Side-chain choices in a minibinder against a CheW-like domain-containing protein

The most distinctive residue of this site is an arginine on a loop of the target, a CheW-like domain-containing protein, where it meets a cluster of acidic side chains from a 73-residue minibinder. All structures and binding effects described here are computed, and none is measured.

Target sequence: MLYLLFQLDGDRYALNVAQIAEVLPLAATKSIPGTPAWVAGVIERHGAPVPVIDVPQLALGRPARPLRSTRLVLVRYEAGIRGDDAPLLGLVLEHATHTRRIDDASFAASGVATPDARWLGPVASLDDGLVQRVDTEAMLDAHVRALLFPAAVG

Starting binder: GKLSPKEQFKYVAESLIEMALEALKDGEIDEEEFYEIFDDLFELSSAILKKEGVNIPAKQLKKEMKKFIKENQ

In silico complex, binder last:
Amino acid sequence: MLYLLFQLDGDRYALNVAQIAEVLPLAATKSIPGTPAWVAGVIERHGAPVPVIDVPQLALGRPARPLRSTRLVLVRYEAGIRGDDAPLLGLVLEHATHTRRIDDASFAASGVATPDARWLGPVASLDDGLVQRVDTEAMLDAHVRALLFPAAVG
Amino acid sequence: GKLSPKEQFKYVAESLIEMALEALKDGEIDEEEFYEIFDDLFELSSAILKKEGVNIPAKQLKKEMKKFIKENQ
């Protein structure tokens, strides 16, 4: 499958391109009171609000750096949401410039439980190092999901 | 939500190219890095446009992306 690669402090991660709707430059967000620090806020896209996650803040406890290679990647967020169109979720990702075809059979369980980072998936050993697949559907717990997507919960 | 095929090409392919062209002009990447990135931009654009229902042959997409780069250099 085709993956968009990104990095967190030099470690490589893979996001399935099948989930991606758009890739944008980093944009200013409007803060959402009462959300965790790793919720960057909301942007407006095509007339609709899109909640945005600061992934370096979520994973590393530091804000995303405003590099040219830092991108706002919009994915369709389908977890627990029913309907014709899944809503969009923005992910701020550093070094999000390269794609790679990775055979899904190359991914194996990491062997490490990460209960506070359930969005970290299996690992592939490629010819140039390790890559960990991410599960964007697992990035939000039920409470934050309800805050960011209240109409979808119903 | 409901973008025309031309709007989808703009927001998927041209936006990515514009970001890479600005990084080239600002010196964050050099010309060699830009052309290496082009293959990534093409594959990414092709996959997203196909998923969003834009039916453009891959050879034609690559031609249109190269045309846009030439027009905006």

That arginine is target R68, which initially forms salt bridges with binder E22, D26 and E28. From the binder's first helix, Y11 lies against target H46, L16 against target V23, and M19 across target V23, L24 and P25. The second helix brings D40 to target H98 and T99, L44 and I48 to a largely nonpolar patch, and K51 and E52 near target R76. Each candidate is compared with the incumbent, meaning the best design so far.

1. K51N has a large positive predicted effect and becomes the incumbent. The lysine, in the second helix, touches target A18 and hydrogen bonds to the I20 backbone, but holds a positive charge near target R76. Asparagine keeps the A18 contact and bonds to the backbone of V17, A18 and I20. Binder E43 also gains contact with target L2, and binder E52 with target A21. A better match to the backbone and relief of charge repulsion probably both contribute.

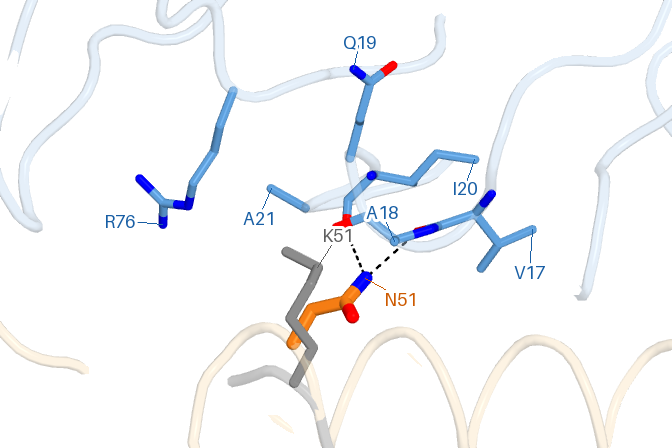
K51N beside target V17 through A21 and R76, with the old side chain gray, the new one orange and target residues blue. Throughout, dashed lines are the polar contacts of just the one model drawn; only those that persist from model to model count as bonds in the text.

2. L44N is strongly disfavored by the calculation. Leucine in the second helix rests against target V17 and T99, whereas the asparagine variant cannot be placed reliably on the target. There are no new contacts to interpret, but the loss of hydrophobic packing is a reasonable suspect.

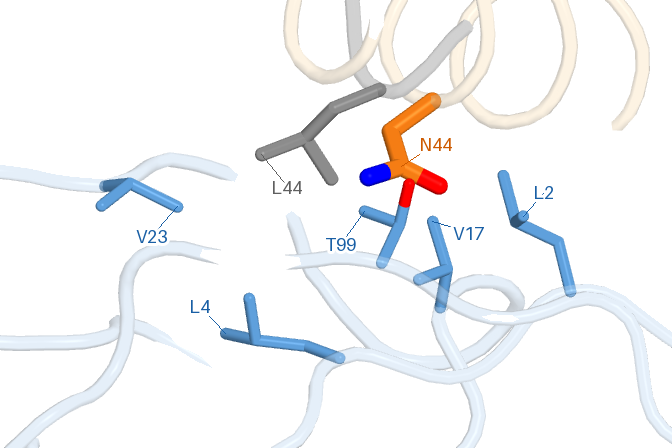
L44N laid onto the earlier design's pose, with target L2, L4, V17, V23 and T99.

3. For Y11H, the predicted effect is negative. Histidine keeps this first-helix position against target H46 and adds a hydrogen bond to target R45, so the contacts alone do not explain the decline. Perhaps the larger tyrosine ring covers H46 better.

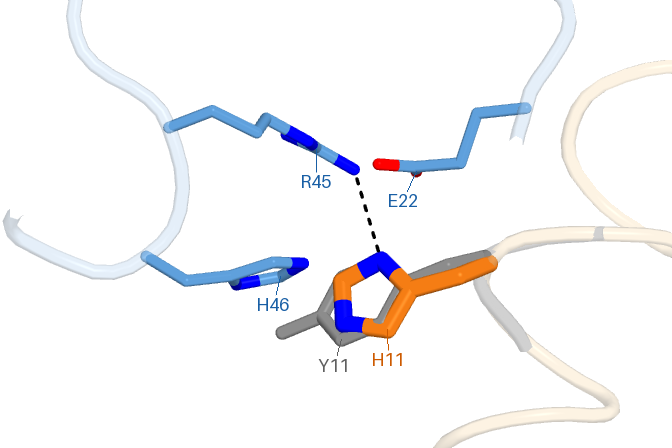
Y11H with target E22, R45 and H46.

4. The calculation disfavors E52M. Glutamate in the second helix touches target A21 and forms a salt bridge with target R76, while methionine finds no lasting partner. The bridge from binder E22 to target R68 disappears too. A nonpolar side chain seems to offer little beside the charged end of R76.

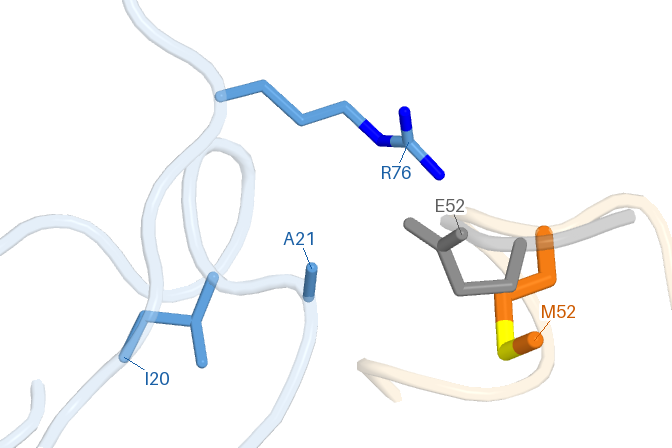
E52M near target I20, A21 and R76.

5. M19F has a negative predicted effect. In the incumbent, this first-helix methionine lies across target V23, L24, P25 and R71. Phenylalanine retains R71 but otherwise moves to target R68, S69 and T97. Binder D26 gains packing against R68, and binder D40 loses its hydrogen bond to target T99. The rigid ring may be unable to follow the surface that a flexible methionine covers.

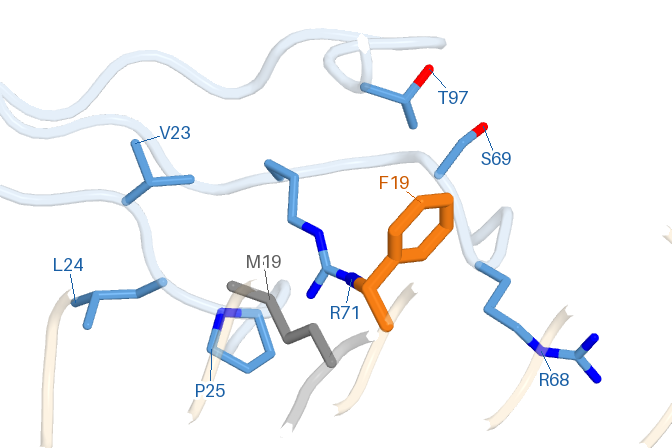
M19F among target V23, L24, P25, R68, S69, R71 and T97.

6. With D40Y, the predicted effect is large and negative. The aspartate, in the second helix, hydrogen bonds to H98 and T99 on a target strand. With tyrosine, no dependable binding arrangement emerges. Plausibly, a bulky ring cannot fit where a short carboxylate makes those bonds.

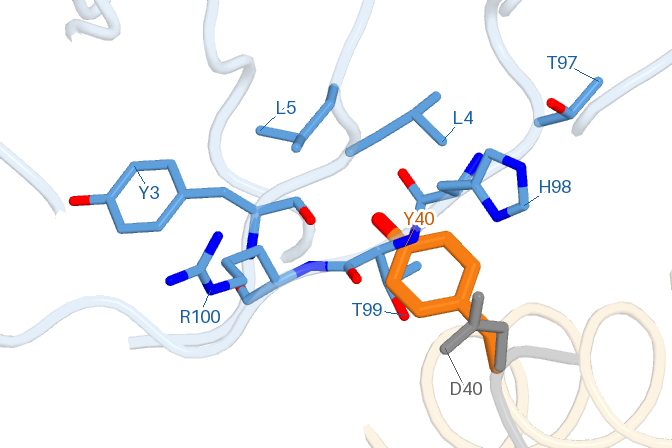
D40Y overlaid on the earlier design's pose, with target Y3 through L5 and T97 through R100.

7. N51L is heavily disfavored by the calculation. Asparagine bonds to the target backbone at V17, A18 and I20, and with leucine the binder's placement becomes uncertain. Leucine is roughly similar in shape but has no hydrogen-bonding group on its side chain, which suggests that this position needs the amide and that removing the original charge is not enough.

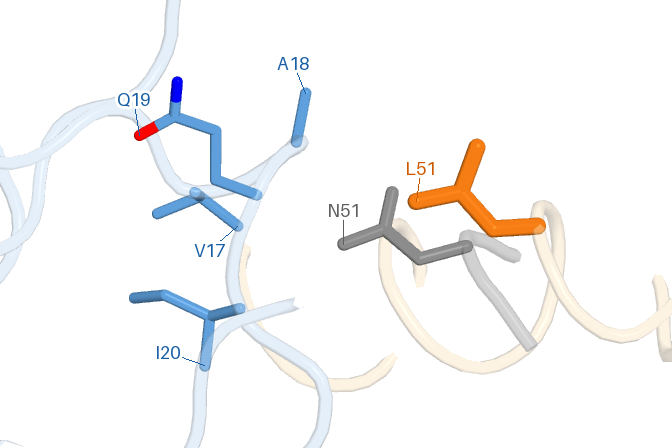
N51L next to target V17, A18, Q19 and I20.

8. E52N is favored by the calculation and joins K51N in the incumbent. Glutamate's packing against target A21 and salt bridge with target R76 give way to hydrogen bonds with the A21 backbone and with R76. The shorter amide can both donate and accept, and engaging the backbone while keeping the arginine appears to outweigh the lost charge pair.

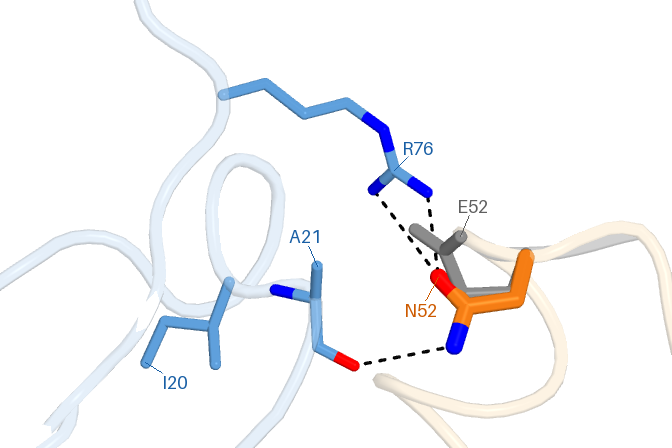
E52N with target I20, A21 and R76.

9. The predicted effect of M19L is strongly negative. Leucine still touches target P25 and R71 but lets go of V23 and L24, as phenylalanine does. Although the replacement looks conservative, leucine is shorter and branched, and spanning this surface probably takes methionine's slender reach.

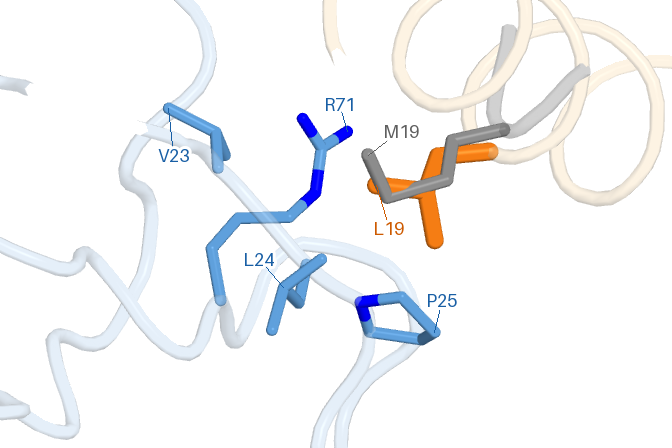
M19L beside target V23, L24, P25 and R71.

10. The calculation strongly disfavors L44Q. In place of leucine's contacts with target V17 and T99, glutamine meets target V23 and T97 and bonds to the A96 backbone, and the whole binder shifts. Binder V12 now touches target E22, binder S15 bonds to target R45, and binder E33 pairs with target R68. Meanwhile, binder L3 leaves target H46, and binder L16 and M19 leave target V23. The new interactions apparently cannot make up for the lost packing.

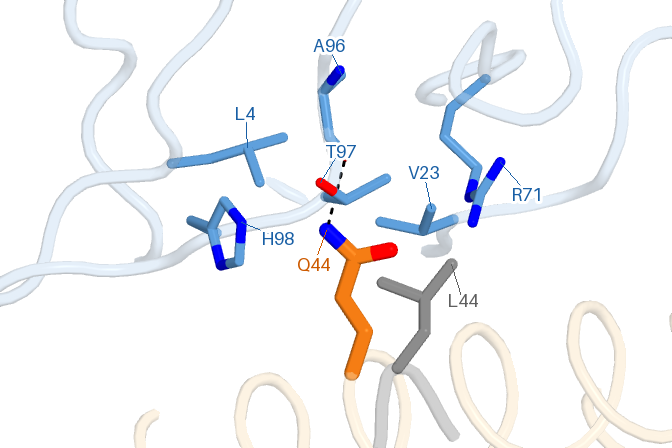
L44Q with the old binder laid onto the new pose, showing target L4, V23, R71 and A96 through H98.

11. N52V carries a large negative predicted effect. Valine rests against target A21, but its side chain cannot reproduce asparagine's hydrogen bonds to the A21 backbone and target R76. Taken with the methionine result, this points to a need for a polar group at binder position 52.

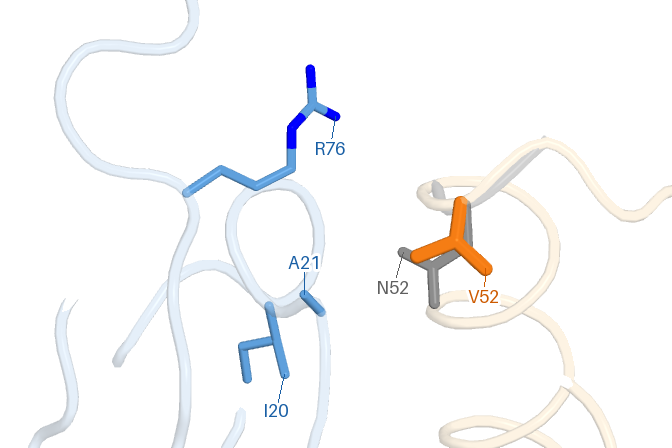
N52V near target I20, A21 and R76.

12. E43L is essentially neutral in the calculation, so the incumbent keeps its glutamate. Either side chain at this second-helix position only grazes target L2, T99 and R101. Extra hydrophobicity presumably earns little where the surfaces meet so lightly.

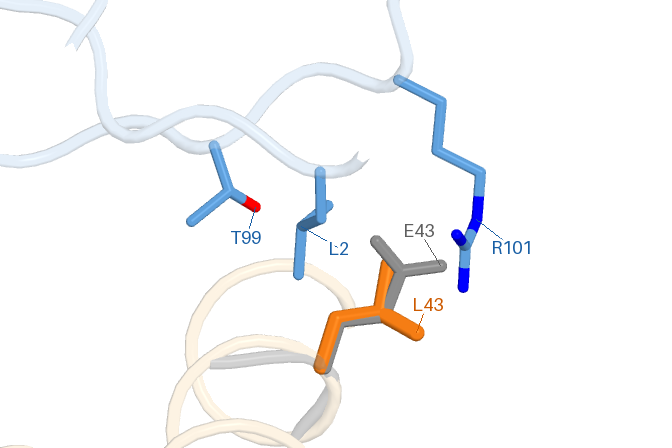
E43L with target L2, T99 and R101.

13. Y11Q is disfavored by the calculation. Glutamine hydrogen bonds to target R45 but gives up tyrosine's contact with target H46. Both replacements tried here reach R45 and still fall behind, suggesting that the packing of the tyrosine ring is worth more than that bond.

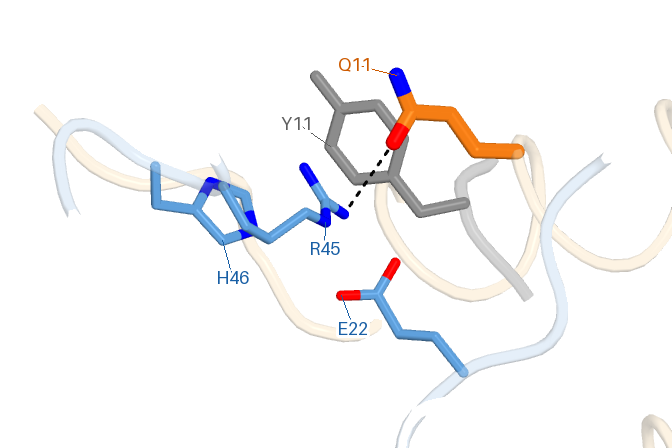
Y11Q beside target E22, R45 and H46.

14. For N51H, the predicted effect is negative. Histidine stays against target A18 but lacks asparagine's backbone hydrogen bonds, and the binder repositions. Binder S15 gains bonds to target E22 and R45, and binder E18 forms a salt bridge with R45. Binder L3, L16 and D26 lose their respective interactions with target H46, V23 and R68. Polarity alone seems insufficient, likely because the ring cannot match the amide's geometry.

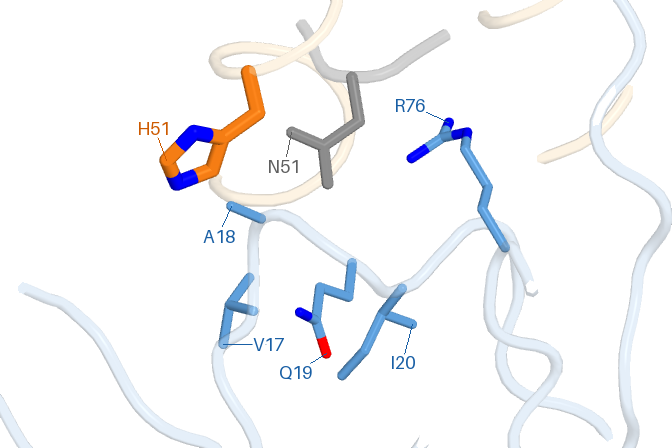
N51H among target V17 through I20 and R76.

15. A23E has a positive predicted effect and is carried forward with K51N + E52N. Alanine at this first-helix position has no persistent contact with the target, whereas glutamate reaches target R71 and forms a salt bridge. The likely benefit is an added charge pair at a position with no interaction to give up.

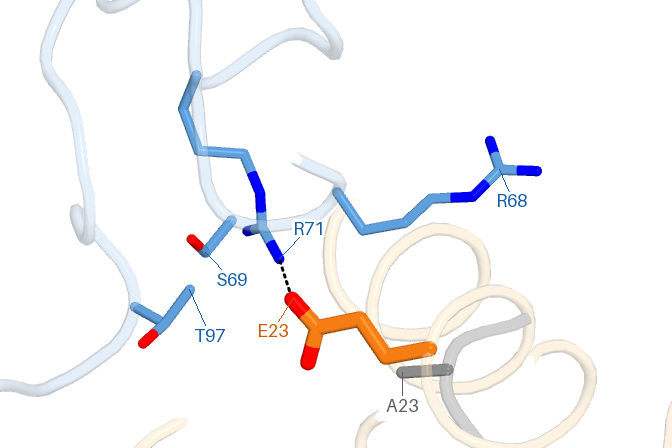
A23E near target R68, S69, R71 and T97.

16. L44T is sharply disfavored by the calculation. Threonine touches target T99 and hydrogen bonds to it, but no longer reaches target V17. Asparagine, glutamine and threonine all fare far worse than leucine, which supports a need for hydrophobic bulk here.

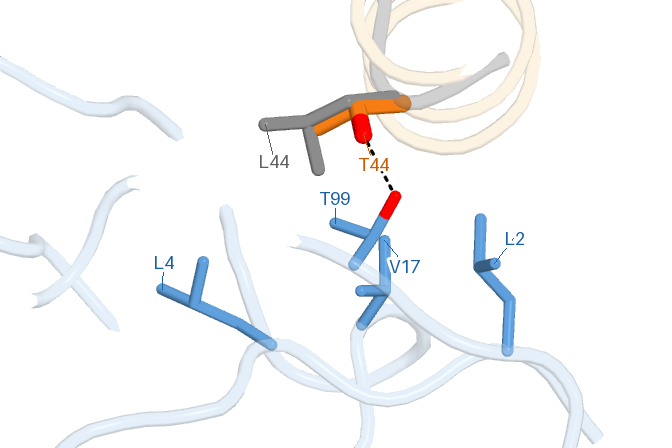
L44T with target L2, L4, V17 and T99.

17. With I48E, the predicted effect is strongly negative. Isoleucine in the second helix sits against target I20 and A21, while the glutamate variant yields no trustworthy model of the complex. Pressing a carboxylate onto this nonpolar patch would probably strip away its water without enough compensation.

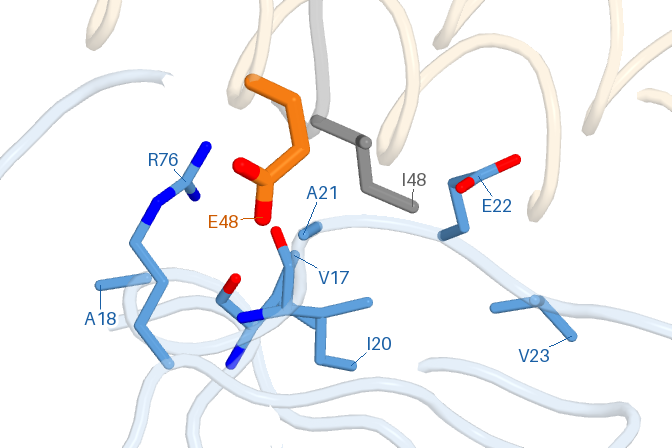
I48E superimposed on the earlier design's pose, with target V17, A18, I20 through V23 and R76.

18. The calculation disfavors I48M. Methionine keeps target I20 but trades A21 for target E22 and V23. Staying hydrophobic costs less than introducing a charge, yet the compact, branched isoleucine appears to fit this spot better.

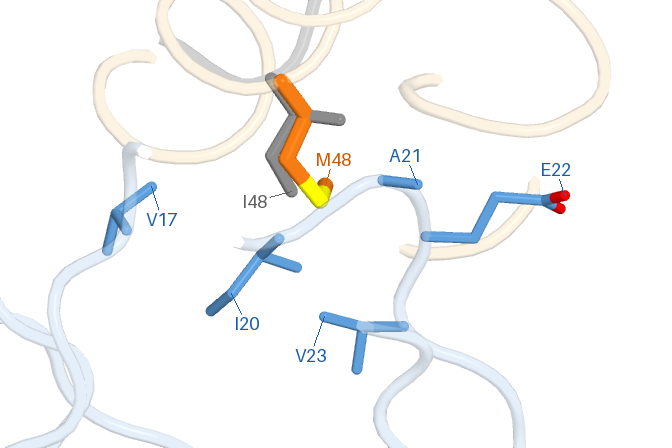
I48M beside target V17 and I20 through V23.

19. K2L leaves the prediction about unchanged and is not adopted. The lysine, in the binder's N-terminal loop, only brushes target D84, and leucine makes no consistent contact. This position seems too peripheral for the replacement to matter.

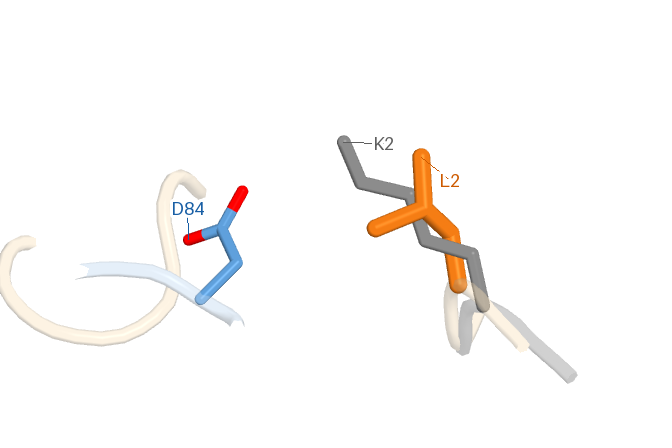
K2L with target D84.

The best design overall is A23E + K51N + E52N. The calculation strongly favors it over the starting binder, and its interface is predicted with confidence.

Final binder: GKLSPKEQFKYVAESLIEMALEELKDGEIDEEEFYEIFDDLFELSSAILKNNGVNIPAKQLKKEMKKFIKENQ

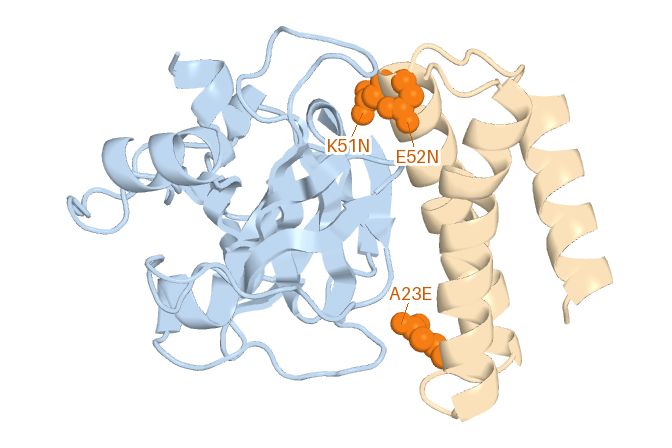
The whole final complex, with the target pale blue, the binder pale orange and the side chains of A23E + K51N + E52N as orange spheres.

For this target, the predictions favor a closely fitted hydrophobic center. On the binder, that means L44 against target V17 and T99, I48 against target I20 and A21, and a flexible M19 across target V23, L24, P25 and R71. Binder Y11 is preferred against target H46. Binder L3 and L16 add packing, though neither is varied here.

Around that center, they favor short polar side chains: binder N51 for the target backbone at V17, A18 and I20, binder N52 for the target A21 backbone and R76, and binder D40 for target H98 and T99. Acidic residues suit the arginines facing the first helix, with binder E23 pairing with target R71 and binder D26 with target R68. Binder positions 2 and 43 tolerate leucine without benefit, although E43 does form a salt bridge with target R101 in the final model.

The predictions argue against polar replacements at binder position 44, an acid at 48, a large ring at 40, lysine or histidine at 51, and nonpolar side chains at 51 or 52. Even hydrophobic alternatives lose ground at 19 and 48, so shape appears to matter alongside chemical class, and a new hydrogen bond is not favored when it comes at the expense of established packing.